Scientist: The target is a helix-turn-helix transcriptional regulator from Deinococcus: MSVKRRSSALSIQEVQYLERLGAHIRALRQAHELGLDELADRAGLHRTHLWKIEKGQLNAGAISYVRLASQLGVAPGELFPAFPLPPDQAQREPS

The starting design is an antibody Fv: VH: EVQLVESGGGLVQPGGSLRLSCAASGYTFTSHPMNWVRQAPGKGLEWMGWIDTFDGDPIYADSVKGRFTFSLDTSKSTAYLQMNSLRAEDTAVYYCARDNFDGILDYWGQGTLVTVSS VL: DIQMTQSPSSLSASVGDRVTITCKASQNIYKFLAWYQQKPGKAPKALIYSSSNLFSGVPYRFSGSGSGTDFTLTISSLQPEDFATYYCQQEYTASLTFGQGTKVEIK

A model of the two together, with the target as the first chain:
Amino acid sequence: MSVKRRSSALSIQEVQYLERLGAHIRALRQAHELGLDELADRAGLHRTHLWKIEKGQLNAGAISYVRLASQLGVAPGELFPAFPLPPDQAQREPS
Amino acid sequence: EVQLVESGGGLVQPGGSLRLSCAASGYTFTSHPMNWVRQAPGKGLEWMGWIDTFDGDPIYADSVKGRFTFSLDTSKSTAYLQMNSLRAEDTAVYYCARDNFDGILDYWGQGTLVTVSS
Amino acid sequence: DIQMTQSPSSLSASVGDRVTITCKASQNIYKFLAWYQQKPGKAPKALIYSSSNLFSGVPYRFSGSGSGTDFTLTISSLQPEDFATYYCQQEYTASLTFGQGTKVEIK
Repeated sequence: MSVKRRSSALSIQEVQYLERLGAHIRALRQAHELGLDELADRAGLHRTHLWKIEKGQLNAGAISYVRLASQLGVAPGELFPAFPLPPDQAQREPS
Repeated sequence: EVQLVESGGGLVQPGGSLRLSCAASGYTFTSHPMNWVRQAPGKGLEWMGWIDTFDGDPIYADSVKGRFTFSLDTSKSTAYLQMNSLRAEDTAVYYCARDNFDGILDYWGQGTLVTVSS
Repeated sequence: DIQMTQSPSSLSASVGDRVTITCKASQNIYKFLAWYQQKPGKAPKALIYSSSNLFSGVPYRFSGSGSGTDFTLTISSLQPEDFATYYCQQEYTASLTFGQGTKVEIK
């Protein structure tokens, strides 16, 4: 399955959602003090694909996120923010 | 040890073209995206985009879309920046920089100067 | 794009001074902010990643803090080799952005 084709079809809201999802995964990985290589290997991903996931540039298959959740010690639902993102979670003007 | 070496800079006339090279060594080239960053004389850093060295998928900054193209030769562990329709405001030192996966550009080349003038 | 605004644009300080540089993001970037040092004629050098983590080999007099939109780089006791320009950079999105830089000069 080509991950590039899925990214080209996304709306702005869906891109922002993937960015938030990726940021959450990255924060969990860093909190566990895991290197990108370690998590990618454990989840069966190439390291550049995991990097793209963390940046919201890759709409991965559901099983990839399930594997990431397992390696990060969370239930799969804990990875996923609400969709569409609530106004407080999508963008807030600073101070 | 990780090393990045840019080359191919020089003097070019407006409207001209130039190709820059970034030769990487000391790590697995396809395992880290490559970024291009430029700095006009006396100015700050400007991110130009990055290329996924695993599959060649690029992302461009708006300022360079349509005129500049990133490419790779993975057999030479080298990234390329093709610059077309050059303008005076493209005069800058051009850097390549590796992404370390923890949110930082951890290794930078020495830079190569591009001067666009009549 | 996410705008990164540094303050001040320049400052003068003496060896031994405590120096504080701030960086403000135009939207929440969580902790995904890096700091770089650049000396004239040289490439930037990475100092700090993820807001507060020192990159390997960086002296402990450098520290970073902040999350969300407001971030700070602190040099606790300025040394002669620390006179340089400092840049913040967000990596929350795939489209990176740098602050405009802060030049630290000898007084």

How does it sit on the target?

Colleague: The structures are all computed, and each outcome comes from comparing predicted interfaces, with nothing measured. Binder residues carry HC or LC for heavy or light chain, numbered sequentially along each; the others are the target's.

The heavy chain gathers HC Pro33, HC Trp50, HC Asp99 and HC Phe101 around the target's Trp51, while HC Asp52, HC Asp55 and HC Asp57 form salt bridges with neighbouring Lys52. The light chain lays aromatic side chains along the helix bearing Arg20, Ala23 and Arg26. This design is the incumbent, the basis for each swap, until something beats it.

Scientist: What happens in the first round, with tyrosine in place of HC Asp102?

Colleague: The swap is predicted to diminish binding. The aspartate in CDR-H3 forms a salt bridge with the target's Arg29, whereas tyrosine finds no lasting partner. Losing that charge pair with nothing in return probably explains the setback, and aspartate stays.

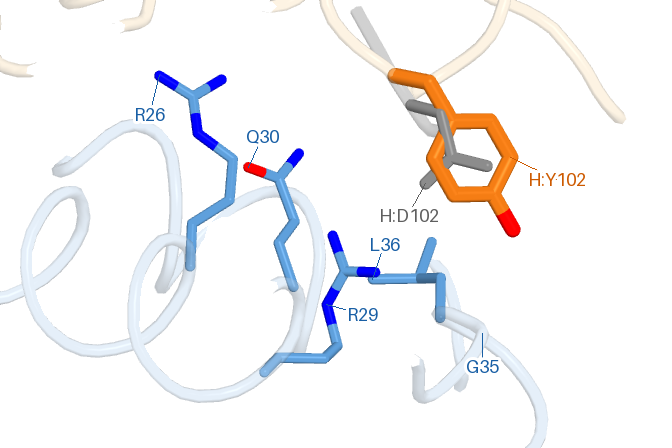
Tyrosine (orange) in place of HC Asp102 (gray), with target residues including Arg26, Arg29 and Gln30 in blue. These views use one predicted model apiece and draw its polar contacts as dashes; the text goes by what most predictions agree on, which may be fewer bonds.

Scientist: And threonine in place of HC Ser31?

Colleague: Predicted binding is about the same. Either side chain at this CDR-H1 position rests against the target's Arg47, so the extra methyl group seems to add little. The incumbent stands.

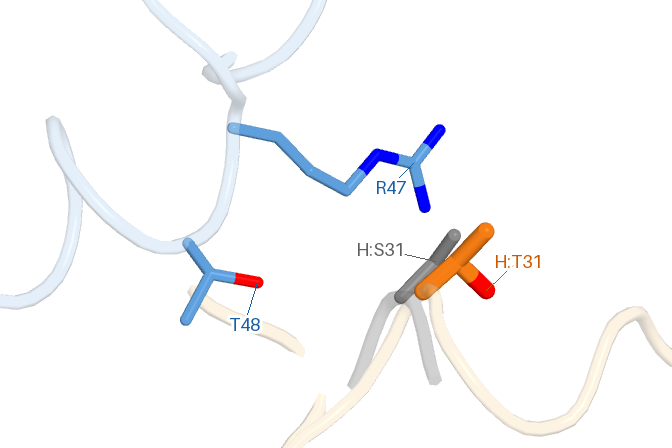
Threonine in place of HC Ser31, with the target's Arg47 and Thr48.

Scientist: What about tryptophan in place of HC Asp55?

Colleague: The modelled interface comes out roughly level. Salt bridges from CDR-H2 to the target's Lys4 and Lys52 give way to ring contacts with Thr48, His49 and Lys52, and the binder shifts position. The new packing may offset the lost charge pairs, but the swap is not kept.

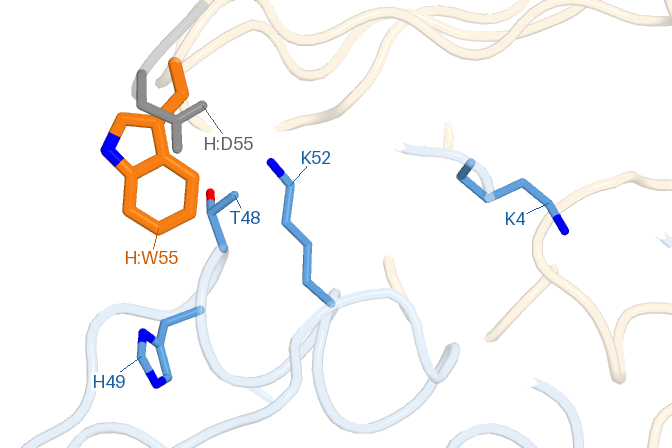
Tryptophan in place of HC Asp55, with the target's Lys4, Thr48, His49 and Lys52.

Scientist: In the same loop, how does serine in place of HC Asp57 fare?

Colleague: It is expected to bind about as well as the incumbent, which remains. The salt bridge to the target's Lys52 becomes a hydrogen bond. With two other aspartates already pairing with that lysine, a neutral polar partner may be enough here.

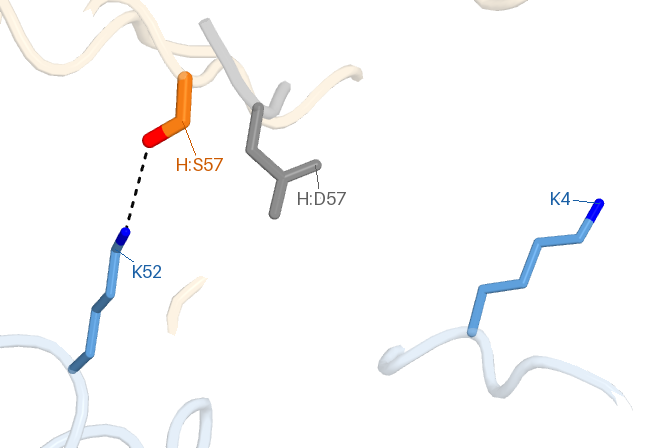
Serine in place of HC Asp57, with the target's Lys4 and Lys52.

Scientist: What does serine in place of LC Lys31 do?

Colleague: It leaves predicted binding essentially unchanged. The lysine in CDR-L1 only grazes the target's Gln30, and serine makes no consistent contact, so there seems little to lose. HC Asp52 also meets Thr48 in this model, but the incumbent holds.

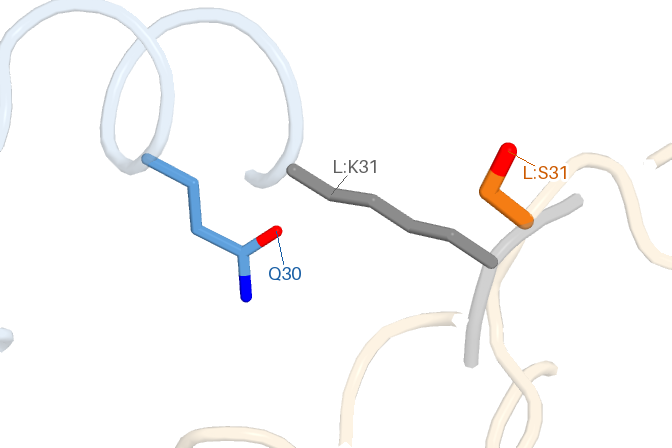
Serine in place of LC Lys31, with the target's Gln30.

Scientist: And histidine in place of LC Tyr92?

Colleague: That gives a comparable predicted binder, so tyrosine is retained. In CDR-L3, tyrosine lies against the target's Ala23, while histidine leans on Glu19 instead. Elsewhere HC Trp50 reaches Gln57 and HC Asp52 hydrogen-bonds to Thr48, yet these additions bring no net advantage.

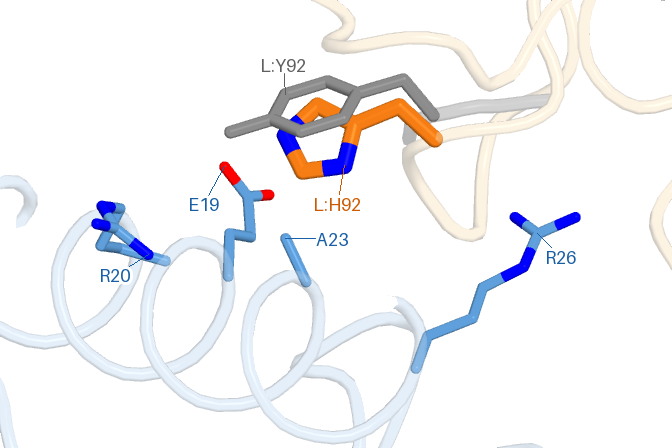
Histidine in place of LC Tyr92, with the target's Glu19, Arg20, Ala23 and Arg26.

Scientist: How does the round with lysine in place of HC Phe54 go?

Colleague: The modelled interface neither improves nor deteriorates appreciably. The CDR-H2 phenylalanine touches the target's His46 and Thr48; lysine lies along Arg47 as the binder repositions. Gains elsewhere, including a backbone hydrogen bond from HC Thr30 to Arg47, may be cancelled by HC Asp52 losing its salt bridge to Lys52. Phenylalanine stays.

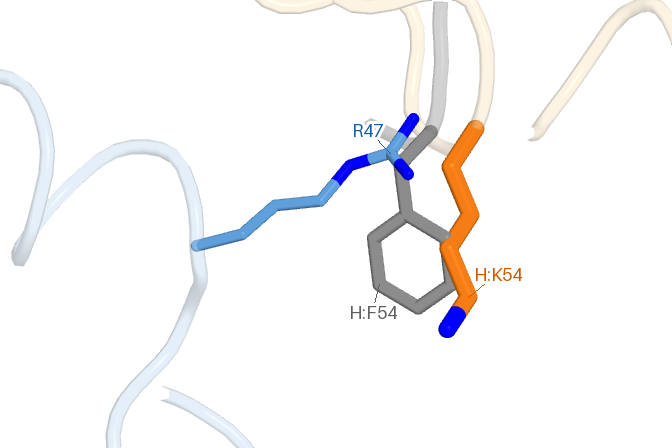
Lysine in place of HC Phe54, with the target's Arg47 and the old binder superimposed on the new pose.

Scientist: What about tryptophan in place of LC Phe32?

Colleague: This is expected to be a weaker binder, and the swap is dropped. Phenylalanine in CDR-L1 covers the target's Ala23 and Arg26. Tryptophan keeps Arg26 but trades Ala23 for Ala27 and Gln30, further along the helix. The smaller ring plausibly fits better over Ala23.

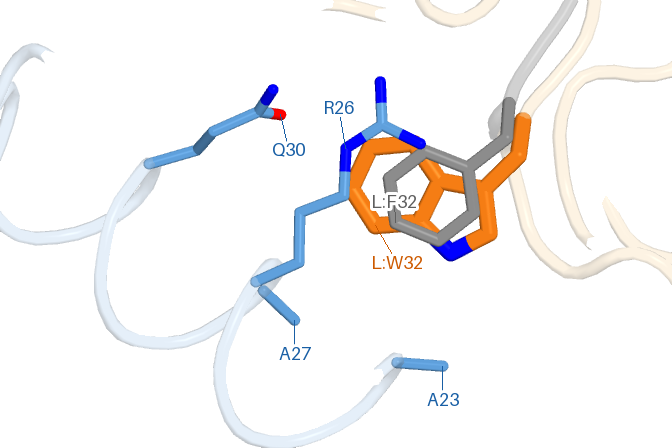
Tryptophan in place of LC Phe32, with the target's Ala23, Arg26, Ala27 and Gln30.

Scientist: And asparagine in place of LC Ala94?

Colleague: The modelled interface deteriorates. Asparagine preserves this CDR-L3 position's contact with the target's Gln57 and adds a hydrogen bond to it, while HC Ser31 gains a backbone hydrogen bond to Arg47 and LC Tyr92 reaches Glu19. These contacts don't explain the decline. Alanine remains.

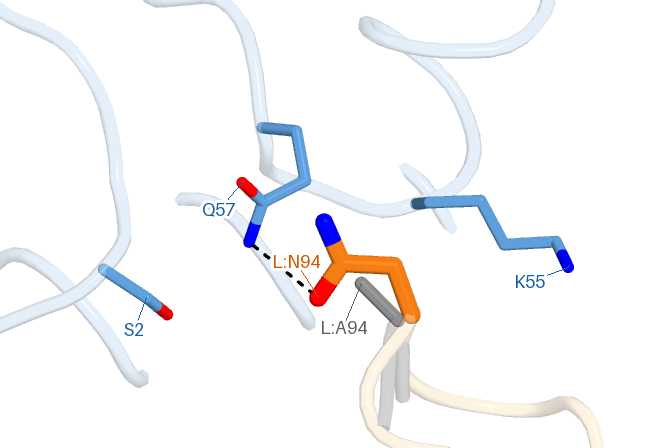
Asparagine in place of LC Ala94, with the target's Ser2, Lys55 and Gln57.

Scientist: Next door, what comes of asparagine in place of LC Thr93?

Colleague: It is predicted to boost binding, making this design the incumbent. Threonine only brushes the target's Glu19 and Lys55, but asparagine settles against Glu19 and hydrogen-bonds to it. Its amide probably reaches the carboxylate more easily than threonine's hydroxyl. LC Tyr92 also gains contact with Glu19, although HC Asp102 loses its salt bridge to Arg29.

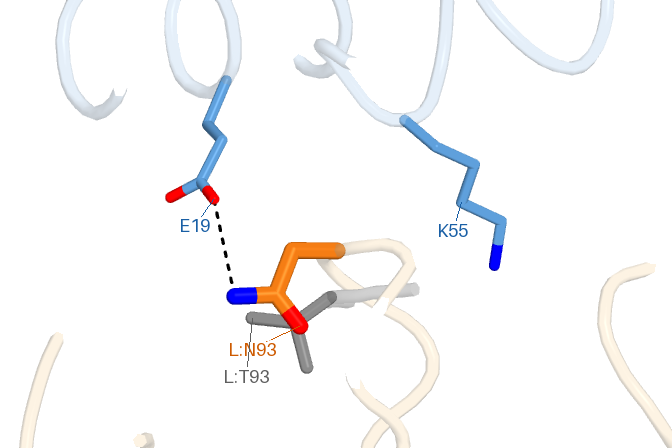
Asparagine in place of LC Thr93, with the target's Glu19 and Lys55.

Scientist: With LC Asn93 carried forward, what does tyrosine in place of HC Phe54 do?

Colleague: Predicted binding hardly moves. Phenylalanine here touches the target's His46; tyrosine also reaches Thr48, but LC Asn93 loses its hydrogen bond to Glu19. The two changes may balance, and the incumbent stays.

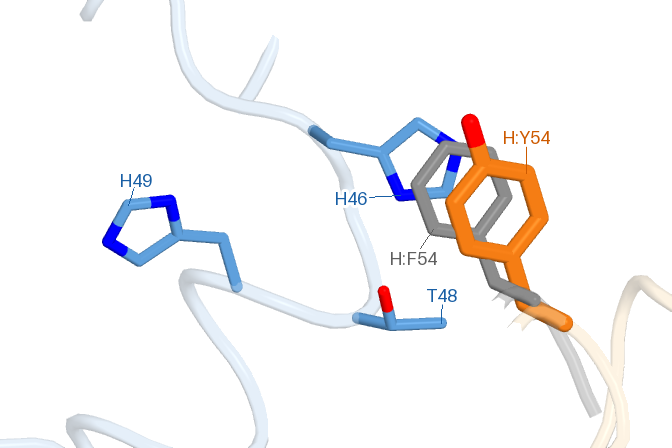
Tyrosine in place of HC Phe54, with the target's His46, Thr48 and His49.

Scientist: How about leucine in place of HC Phe101?

Colleague: That is a better predicted binder, and it takes over as incumbent. Going into this round, the CDR-H3 phenylalanine contacts the target's Leu36 and Arg47; leucine sits against Arg47 and Trp51. HC Pro33 and HC Asp52 also engage Thr48, and HC Trp50 meets Gln57, while LC Phe32 loses a contact with Ala27. A smaller, branched hydrophobic side chain may let the neighbouring loops settle closer.

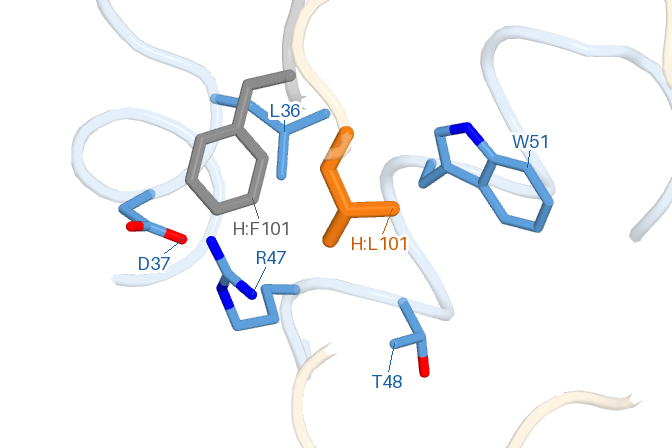
Leucine in place of HC Phe101, with the target's Leu36, Arg47, Thr48 and Trp51.

Scientist: In that same loop, what about arginine in place of HC Asp99?

Colleague: The result is a far poorer predicted binder, so aspartate is kept. It lies against the target's Trp51, whereas arginine gives up that contact and brings a positive charge near Lys55. Repulsion and added bulk are the likely causes. The contacts just gained by HC Pro33, HC Trp50 and HC Asp52 disappear, and new ones elsewhere with Leu36, Arg47 and Thr48 do not compensate.

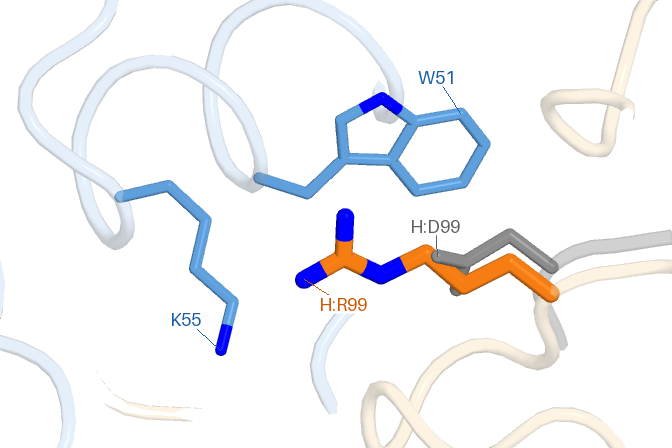
Arginine in place of HC Asp99, with the target's Trp51 and Lys55.

Scientist: What does tyrosine in place of HC Phe54 do with HC Leu101 present?

Colleague: Again, expected binding is much the same. Both rings now rest against the target's His46 and His49, while HC Ser31 loses its packing against Arg47. The hydroxyl appears to offer nothing useful, and the incumbent is unchanged.

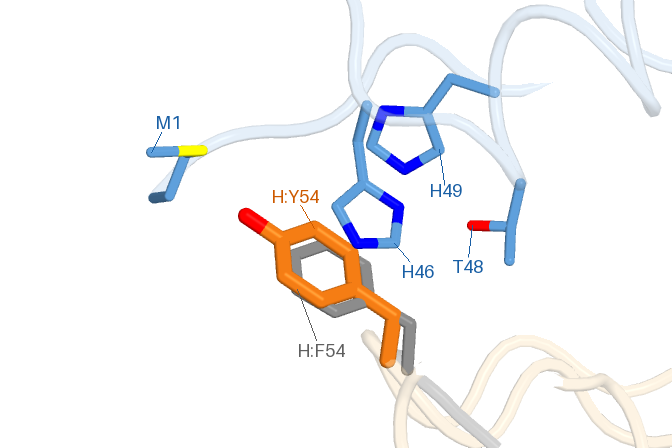
Tyrosine in place of HC Phe54, with the target's Met1, His46, Thr48 and His49.

Scientist: And isoleucine in place of HC Pro33?

Colleague: The modelled interface improves, and the swap is kept. Like proline, isoleucine in CDR-H1 touches the target's Thr48 and Trp51, but its larger side chain may fill the space beside them more fully. LC Leu96 now meets Trp51 too, though HC Ser31 no longer rests against Arg47.

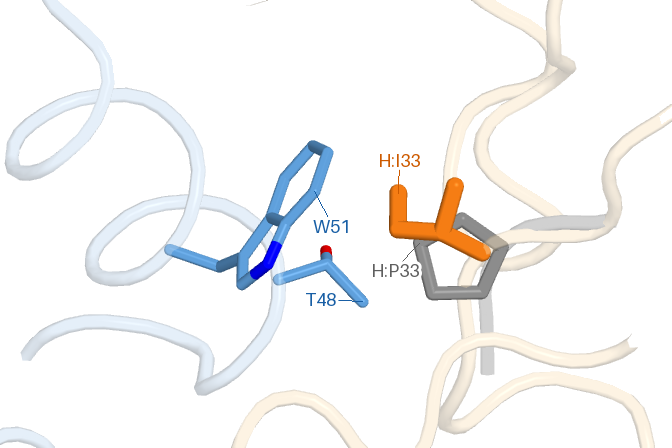
Isoleucine in place of HC Pro33, with the target's Thr48 and Trp51.

Scientist: Which design comes out best overall?

Colleague: The one combining LC Asn93, HC Leu101 and HC Ile33. It is expected to be a far stronger binder than the starting design, and its interface is predicted with confidence.

Its sequence is: VH: EVQLVESGGGLVQPGGSLRLSCAASGYTFTSHIMNWVRQAPGKGLEWMGWIDTFDGDPIYADSVKGRFTFSLDTSKSTAYLQMNSLRAEDTAVYYCARDNLDGILDYWGQGTLVTVSS VL: DIQMTQSPSSLSASVGDRVTITCKASQNIYKFLAWYQQKPGKAPKALIYSSSNLFSGVPYRFSGSGSGTDFTLTISSLQPEDFATYYCQQEYNASLTFGQGTKVEIK

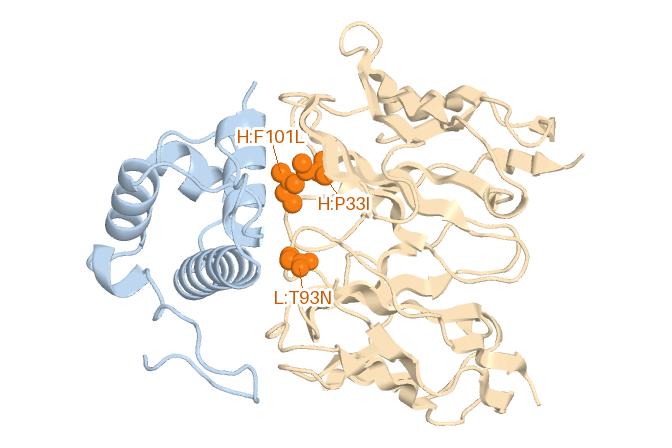
The whole final complex, with the target pale blue, the binder pale orange and the side chains that differ from the start as orange spheres.

Scientist: So what does this target want from a binder?

Colleague: The predictions favor a snug, largely hydrophobic surround for the target's Trp51 and Thr48. Branched aliphatic side chains, HC Ile33 and HC Leu101, touch both, while HC Trp50, HC Asp99 and LC Leu96 help enclose Trp51. Beside them, the CDR-H2 aspartates complement Lys52, though HC Asp55 or HC Asp57 can individually give way to a residue that still contacts it. HC Phe54 tolerates tyrosine or lysine without gain.

On the light chain, the models favor a hydrogen-bond donor that reaches the target's Glu19, as LC Asn93 does. LC Tyr30 and LC Phe32 supply rings against Arg20, Ala23 and Arg26, and LC Glu91 pairs with Lys55.

Above all, they argue against arginine in place of HC Asp99, near the positive Lys55. They also disfavor tryptophan in place of LC Phe32, asparagine in place of LC Ala94 and, at least in the starting design, tyrosine in place of HC Asp102. Fit and compatible charge appear to matter more here than simply adding bulk or contacts.